Mutating a minibinder against a DUF5329 family protein

The binder covers a mixed surface on a DUF5329 family protein from Algiphilus sp.: a helix bearing basic and hydrophobic side chains, with neighbouring strand and loop residues that are mostly polar. All structures and binding effects described here are computed predictions, not measurements.

Target sequence: MRRLRWGLLALILIVPPSAAAPVEEIRALIEDVAASDCRFYRNGEWHTAEAAAAHLRRKLRIARWMGRSGTAEDFIEQAGSRSSVSGERYRVQCTDEAPRDSADWLRELLRAVRATDDAGAAAR

Starting binder, 63 residues: NKIKKIKKIIKKIKEVMKAIYKVIKKLKKIGGNGKGKREDYEEELFELLQALIDLFIQLEKLA

A model of the two together, with the target as the first chain:
């Protein structure tokens, strides 16, 4: 009559890692932009990392108002790639490097965010 | 249900309109020396107007 007591402990120990929600990944990406030592070119001016993060937060808010459910990759392509007015691509310059395409840089950053999440889950 | 969805869309329209008003106020304050800042606000305004149109289309589909 004691078959169920020990099964409860096994359920607690086996919690599969869940993928972060797309919006949580996008928020993490934006925070890493804010914390970077890079500057960001758009609309004829170079901006601080904090200003670039604020810019991306506004685009995320607008996307959420429209009910757009996209991956972090969709967000980079749709909001982080180029000016919707001029069509000019955004650029980023980190210390001692030539300026590069911001969308390419953001995709690399997203891969690093995901690698950190995988390492943290494995360490547990 | 339709009525709850309509109320949600109207609430979002109100938020977008508030954001548009704020951007227009900022554009009015910018002088000729703020060309790059002007382009940032113009980009934001364009995207807000697209969102507003999209929300009205969503509302029309529910009617």
């Amino acid at each position: 009559m004691r078959r169920l007591r020990w099964g409860l402990l096994a359920l607690i120990l086996i919690v599969p890692p869940s993928a972060a929600a797309p919006v949580e990944e996008i928020r993490a990406l934006i925070e890493d932009v804010a914390a970077s030592d890079c500057r960001f070119y758009r609309n004829g001016e170079w901006h601080t990392a904090e200003a670039a993060a604020a810019h991306l937060r506004r685009k995320l808010r607008i996307a959420r108002w429209m009910g757009r459910s996209g991956t972090a990759e969709d967000f980079i392509e749709q909001a982080g790639s180029r000016s919707s007015v001029s069509g000019e691509r955004y650029r980023v310059q980190c210390t001692d490097e030539a300026p590069r395409d911001s969308a390419d840089w953001l995709r690399e950053l997203l891969r690093a965010v995901r690698a950190t999440d995988d390492a943290g889950a494995a360490a547990r | 249900n339709k009525i709850k969805k309509i109320k949600k869309i109207i609430k979002k329209i109100k938020e977008v309109m508030k954001a548009i008003y704020k951007v227009i106020k900022k554009l009015k304050k910018i002088g000729g020396n703020g060309k790059g800042k002007r382009e940032d606000y113009e980009e934001e305004l364009f995207e807000l107007l697209q969102a507003l149109i999209d929300l009205f289309i969503q509302l029309e589909k529910l009617a």

The binder's first helix rests against target W65. Its second runs from target R42 and N43, past R58, K59 and the S83 to V85 loop, to I62 and M66. Mutations always refer to the binder.

Variant 1 is E15M/A19L/E43V. In the first helix, E15 lies against target W65 and A19 grazes it. In the second, E43 forms a salt bridge with target K59 and hydrogen bonds to N43, H55, Y90 and the S84 backbone. The resulting binder is predicted to be far looser than the start. It cannot be placed reliably on the target. Losing the polar network of E43 is a plausible cause, though not isolated.

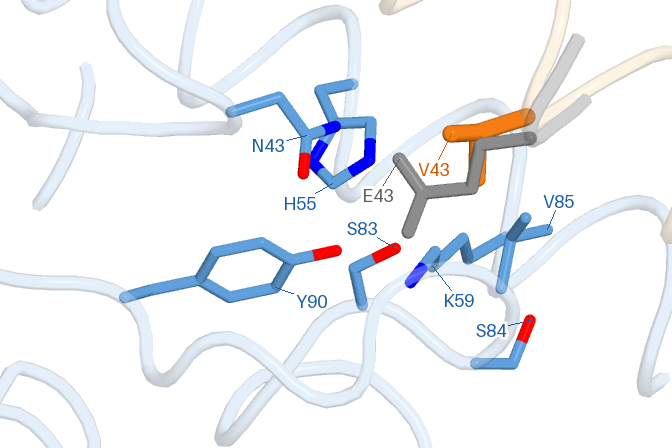
E43V near target N43, H55, K59 and Y90, with the old side chain gray, the new one orange and target residues blue. Only one of the repeated predictions is pictured each time, with dashes for its possible hydrogen bonds; the text counts only contacts that most of the models share.

Variant 2, E43P/E47D, changes that same glutamate and E47, a turn further on, which pairs with target K59 and hydrogen bonds to S84. This binder is expected to bind far less avidly than the start. No dependable complex emerges. Proline probably disturbs the helix while removing a carboxylate, and aspartate may reach less well.

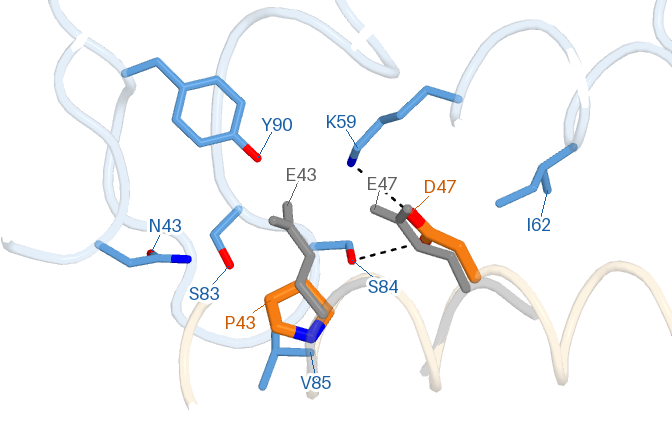
E43P/E47D beside target N43, K59, S84 and Y90.

Variant 3, E47R/A51V, replaces E47, a partner of target K59 and S84, and A51, which touches target M66. The computed call: far worse than the start. The binding geometry is uncertain, but arginine near target K59 would plausibly turn attraction into repulsion.

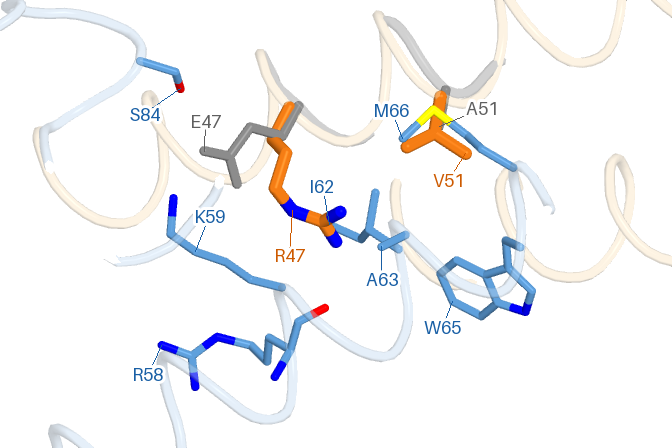
E47R/A51V laid onto the earlier design's pose, near target R58, K59, M66 and S84.

Variant 4 is D40Y/E43Q/A51S. D40 forms a salt bridge with target R42 and a hydrogen bond to N43, while binder E43 holds its polar network and A51 meets target M66. The predicted effect is to reduce binding sharply relative to the start. With no trustworthy placement, the loss of acids facing basic residues is only a likely explanation.

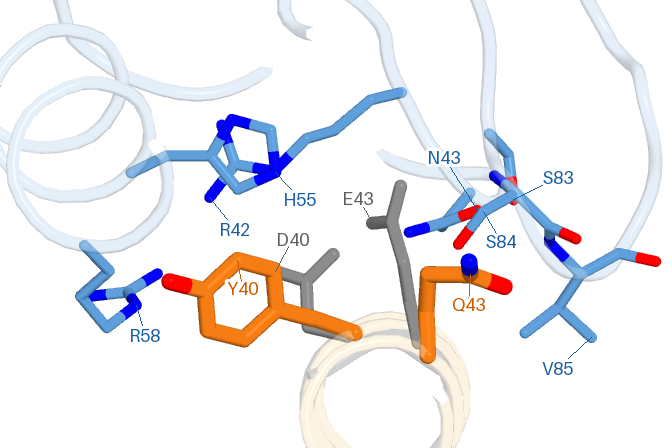
E43Q and D40Y laid onto the earlier design's pose, near target R42, N43, H55 and S84.

Variant 5 is K12D/E39L. K12, in the first helix, lies against target W65, and E39, early in the second, against target N43. On evaluation, this is a tighter predicted binder than the start. D12 and L39 keep the same partners, while binder E47 gains contact with target I62 and binder L55 with target W65. Aspartate may suit the basic target helix better than lysine, or leucine may improve packing, but their effects cannot be separated. Both mutations are carried forward in the best design so far.

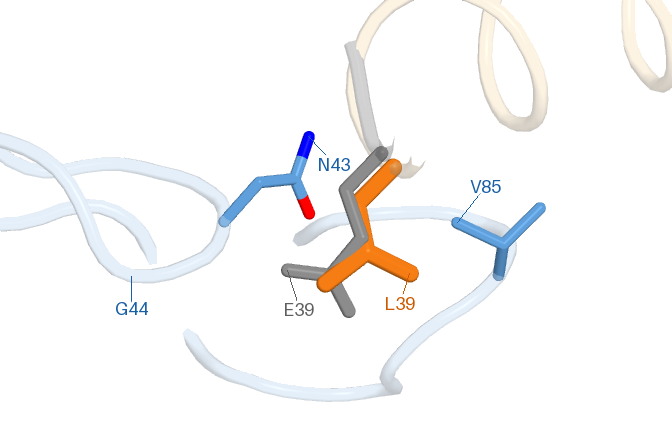
E39L beside target N43, G44 and V85.

Variant 6 is E15R/A51E/L55F. E15 and L55 both touch target W65, and A51 touches target M66. This binder is expected to bind much less avidly than the best design so far. Its position on the target is unresolved. A new charge or extra bulk against this hydrophobic patch could be responsible.

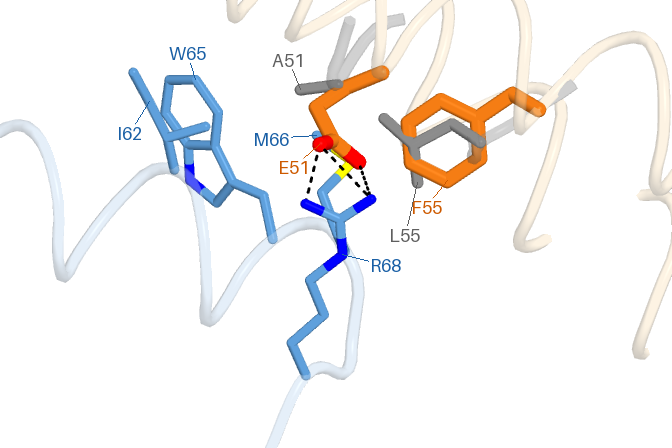
A51E and L55F near target I62, W65, M66 and R68.

Variant 7, F46E/L48W/D54W, lies wholly in the second helix. F46 covers target S84 and V85, L48 meets target I62 and W65, and D54 meets target M66. The computed call: far worse than the best design so far. E46 hydrogen bonds to target S84, W48 additionally reaches target R58, and W54 stays on target M66. Despite new polar contacts elsewhere, binder E47 loses target S84 and binder E43 loses target H55, suggesting a disturbed fit around the loop.

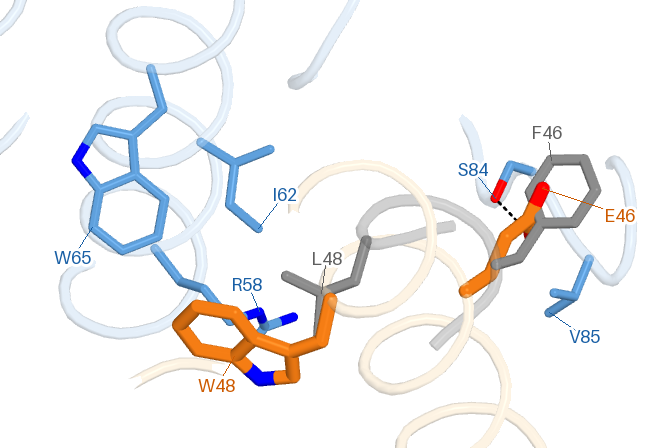
L48W and F46E with target R58, I62, W65, S84 and V85.

Variant 8 is E43Q/F46L/L55F. E43 bonds to target N43, H55, K59 and Y90, F46 covers the target loop, and L55 touches target W65. What this does to modelled binding, relative to the best design so far, is reduce it greatly. Q43 hydrogen bonds to target S83 and Y90 but has no salt bridge, and L46 only brushes target V85. F55 stays on target W65, which binder D12 leaves. A weaker hold around the loop is the likely cost.

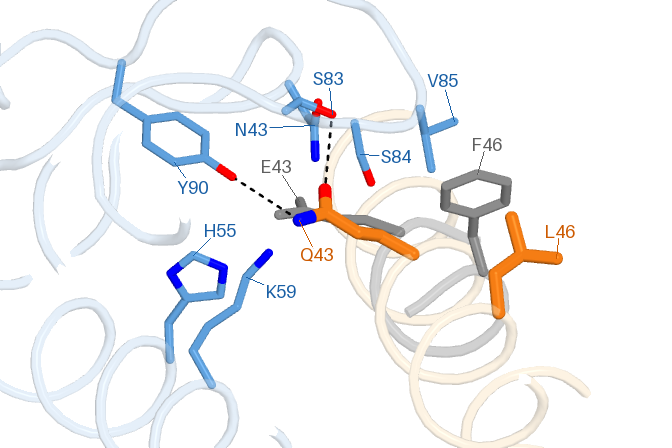
E43Q and F46L near target K59, S83, V85 and Y90.

Variant 9 is F46S/Q50W. F46 rests on target S84 and V85, while Q50 skims target M66. The resulting binder is predicted to be looser than the best design so far. S46 makes no lasting contact, W50 still only skims target M66, and binder E43 loses its bond to target H55. Serine is probably too small to cover the loop, and tryptophan adds no evident compensation.

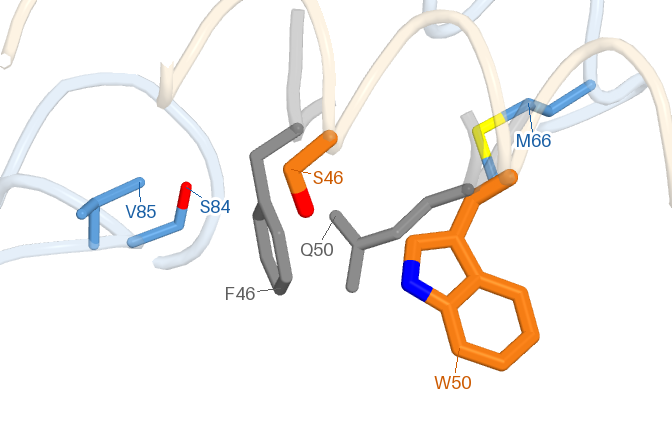
F46S/Q50W with target M66, S84 and V85.

Variant 10 is G36P/E43F. G36, near the start of the second helix, lightly touches target N43 and E45, and binder E43 occupies its polar site. This binder is expected to bind far less avidly than the best design so far. P36 settles against target E45 and F43 against target N43 and V85, but binder F46 leaves the loop. A phenyl ring cannot replace the carboxylate's bonds and may displace its neighbour.

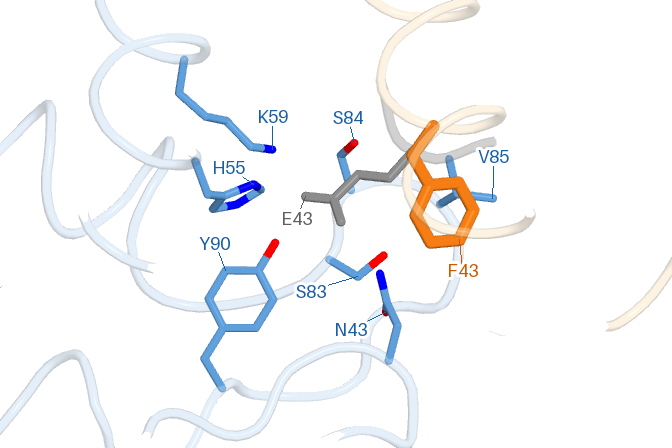
E43F among target N43, H55, K59, V85 and Y90.

Variant 11, E15I/E43K, replaces the glutamate on target W65 and the one linking target K59, N43, H55 and Y90. The computed call: far worse than the best design so far. No reliable arrangement is found. Lysine at 43 would face target K59, so repulsion is a reasonable inference.

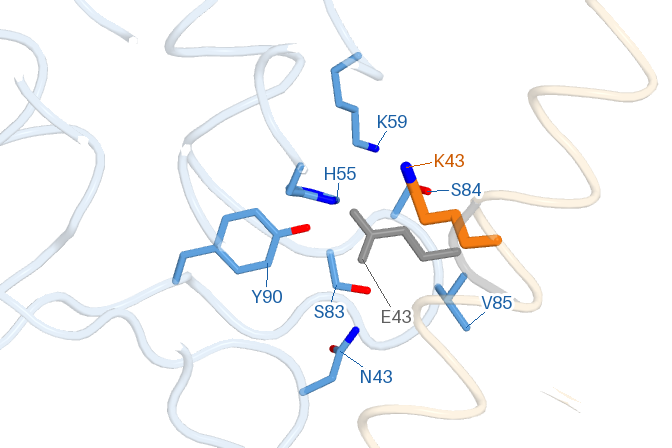
E43K near target N43, H55, K59 and Y90.

Variant 12 is E15I/E43A/E47L. E15 touches target W65, while E43 and E47 both pair with target K59. The predicted effect is a large reduction in binding from the best design so far. I15 keeps target W65, A43 hardly reaches the loop, and L47 lies against target K59 and I62 without polar bonds. Nonpolar contact apparently fails to make up for the lost charge pairing.

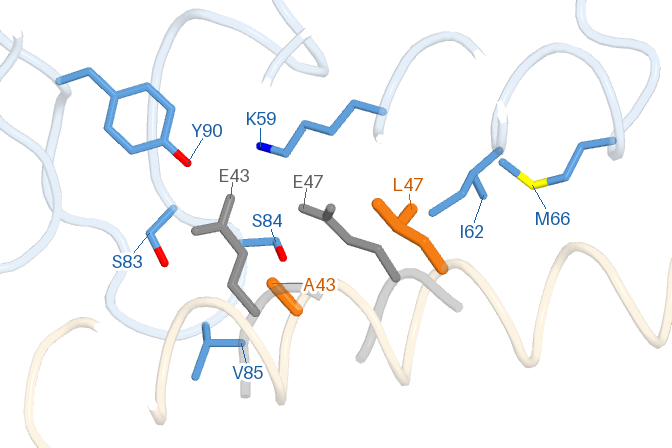
E43A and E47L with target K59, I62, S84 and V85.

Variant 13 is A19L/E43N. A19 has no persistent contact in the best design so far, while E43 bonds to target N43, H55, K59 and Y90. On evaluation, this is a far looser predicted binder. L19 reaches target W65, but the new asparagine bonds to the backbone of target S84 and V85 instead of the former partners. It is probably too short for them, as well as uncharged.

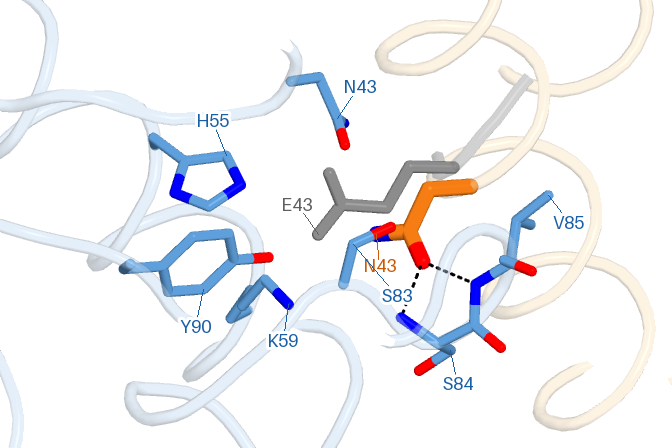
E43N beside target H55, K59, S84, V85 and Y90.

Variant 14 is L39Y/E47G/D54M. L39 touches target N43, E47 engages target K59, I62 and S84, and D54 touches target M66. This binder is expected to bind about as avidly as the best design so far, and is not carried forward. Y39 extends to target V85 and S86, G47 and M54 make only glancing contacts, and binder Q50 settles on target M66. These gains may offset the lost salt bridge, or E47 may matter less than its contacts suggest.

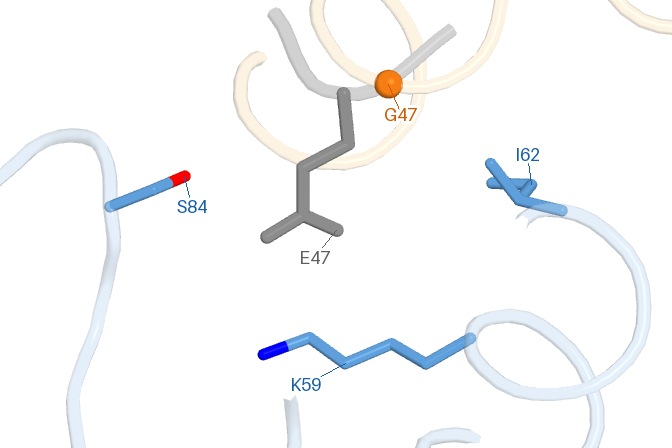
E47G with target K59, I62 and S84.

Variant 15, E43Q/Q50W, changes the glutamate between target K59, H55, N43 and Y90, and the glutamine skimming target M66. The computed call: worse than the best design so far. Q43 hydrogen bonds to target N43, S83 and Y90 but loses H55 and K59, while W50 remains marginal. Glutamine has nearly glutamate's shape, so the charge itself seems to matter, although W50 may contribute.

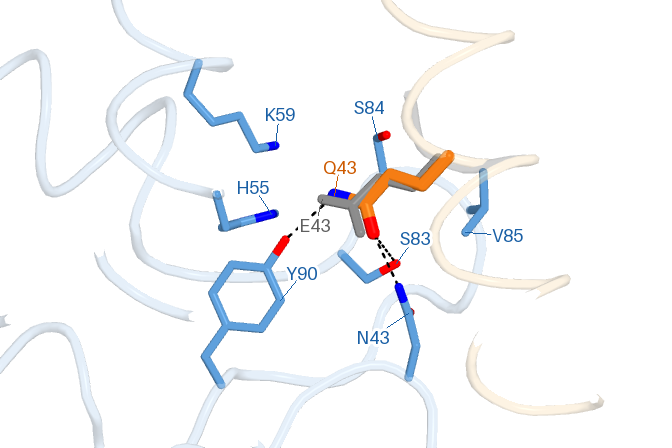
E43Q among target N43, H55, K59, S83 and Y90.

Variant 16 is Y21K/D54M/L62A. D54 lies against target M66, while Y21 in the first helix and L62 at the end of the second make no sustained target contact. What this does to predicted binding, relative to the best design so far, is improve it, and all three mutations are kept. M54 rests on target M66, binder A51 loses that contact, and K21 and A62 stay off the interface. Methionine plausibly suits a hydrophobic partner better than aspartate. However, D54M also appears in the neutral variant 14, and the contacts do not explain any contribution from the other two mutations.

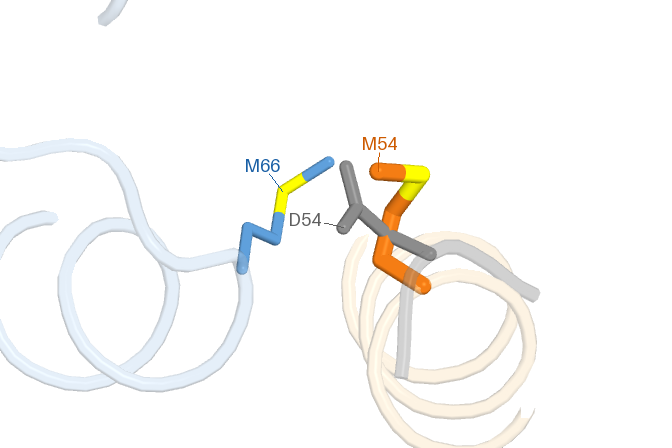
D54M beside target M66.

The overall best design is variant 16, which carries K12D/Y21K/E39L/D54M/L62A. It is predicted to bind far better than the start, with a confidently modelled interface.

Final sequence: NKIKKIKKIIKDIKEVMKAIKKVIKKLKKIGGNGKGKRLDYEEELFELLQALIMLFIQLEKAA

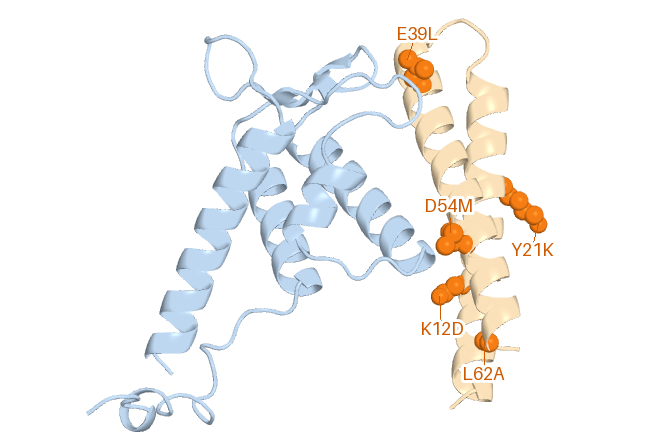
The whole final complex, with the target pale blue, the binder pale orange and side chains that differ from the start as orange spheres.

The predictions favor an acidic second helix facing the target's basic residues, above all glutamate at binder position 43. It pairs with target K59 and hydrogen bonds to N43, H55, S83 and Y90, and every variant replacing it fares worse, though always alongside other mutations. Binder D40, E44 and E47 pair with target R42, R58 and K59 respectively. Of these, E44 is untested and E47 can be lost in at least one combination.

Around that polar centre, the predictions favor mostly hydrophobic cover: binder F46 on target S84 and V85, L39 on target N43, L48 on target I62 and W65, and M54 on target M66. Binder D12, E15, V16 and L55 also gather around target W65, while binder Q58 hydrogen bonds to the nearby target backbone. The combinations to avoid put positive charge at 43 or 47, a shorter, neutral or helix-breaking residue at 43, or a nonaromatic one at 46. Added aromatic bulk at 48, 50, 54 or 55 appears only in variants predicted to bind less well.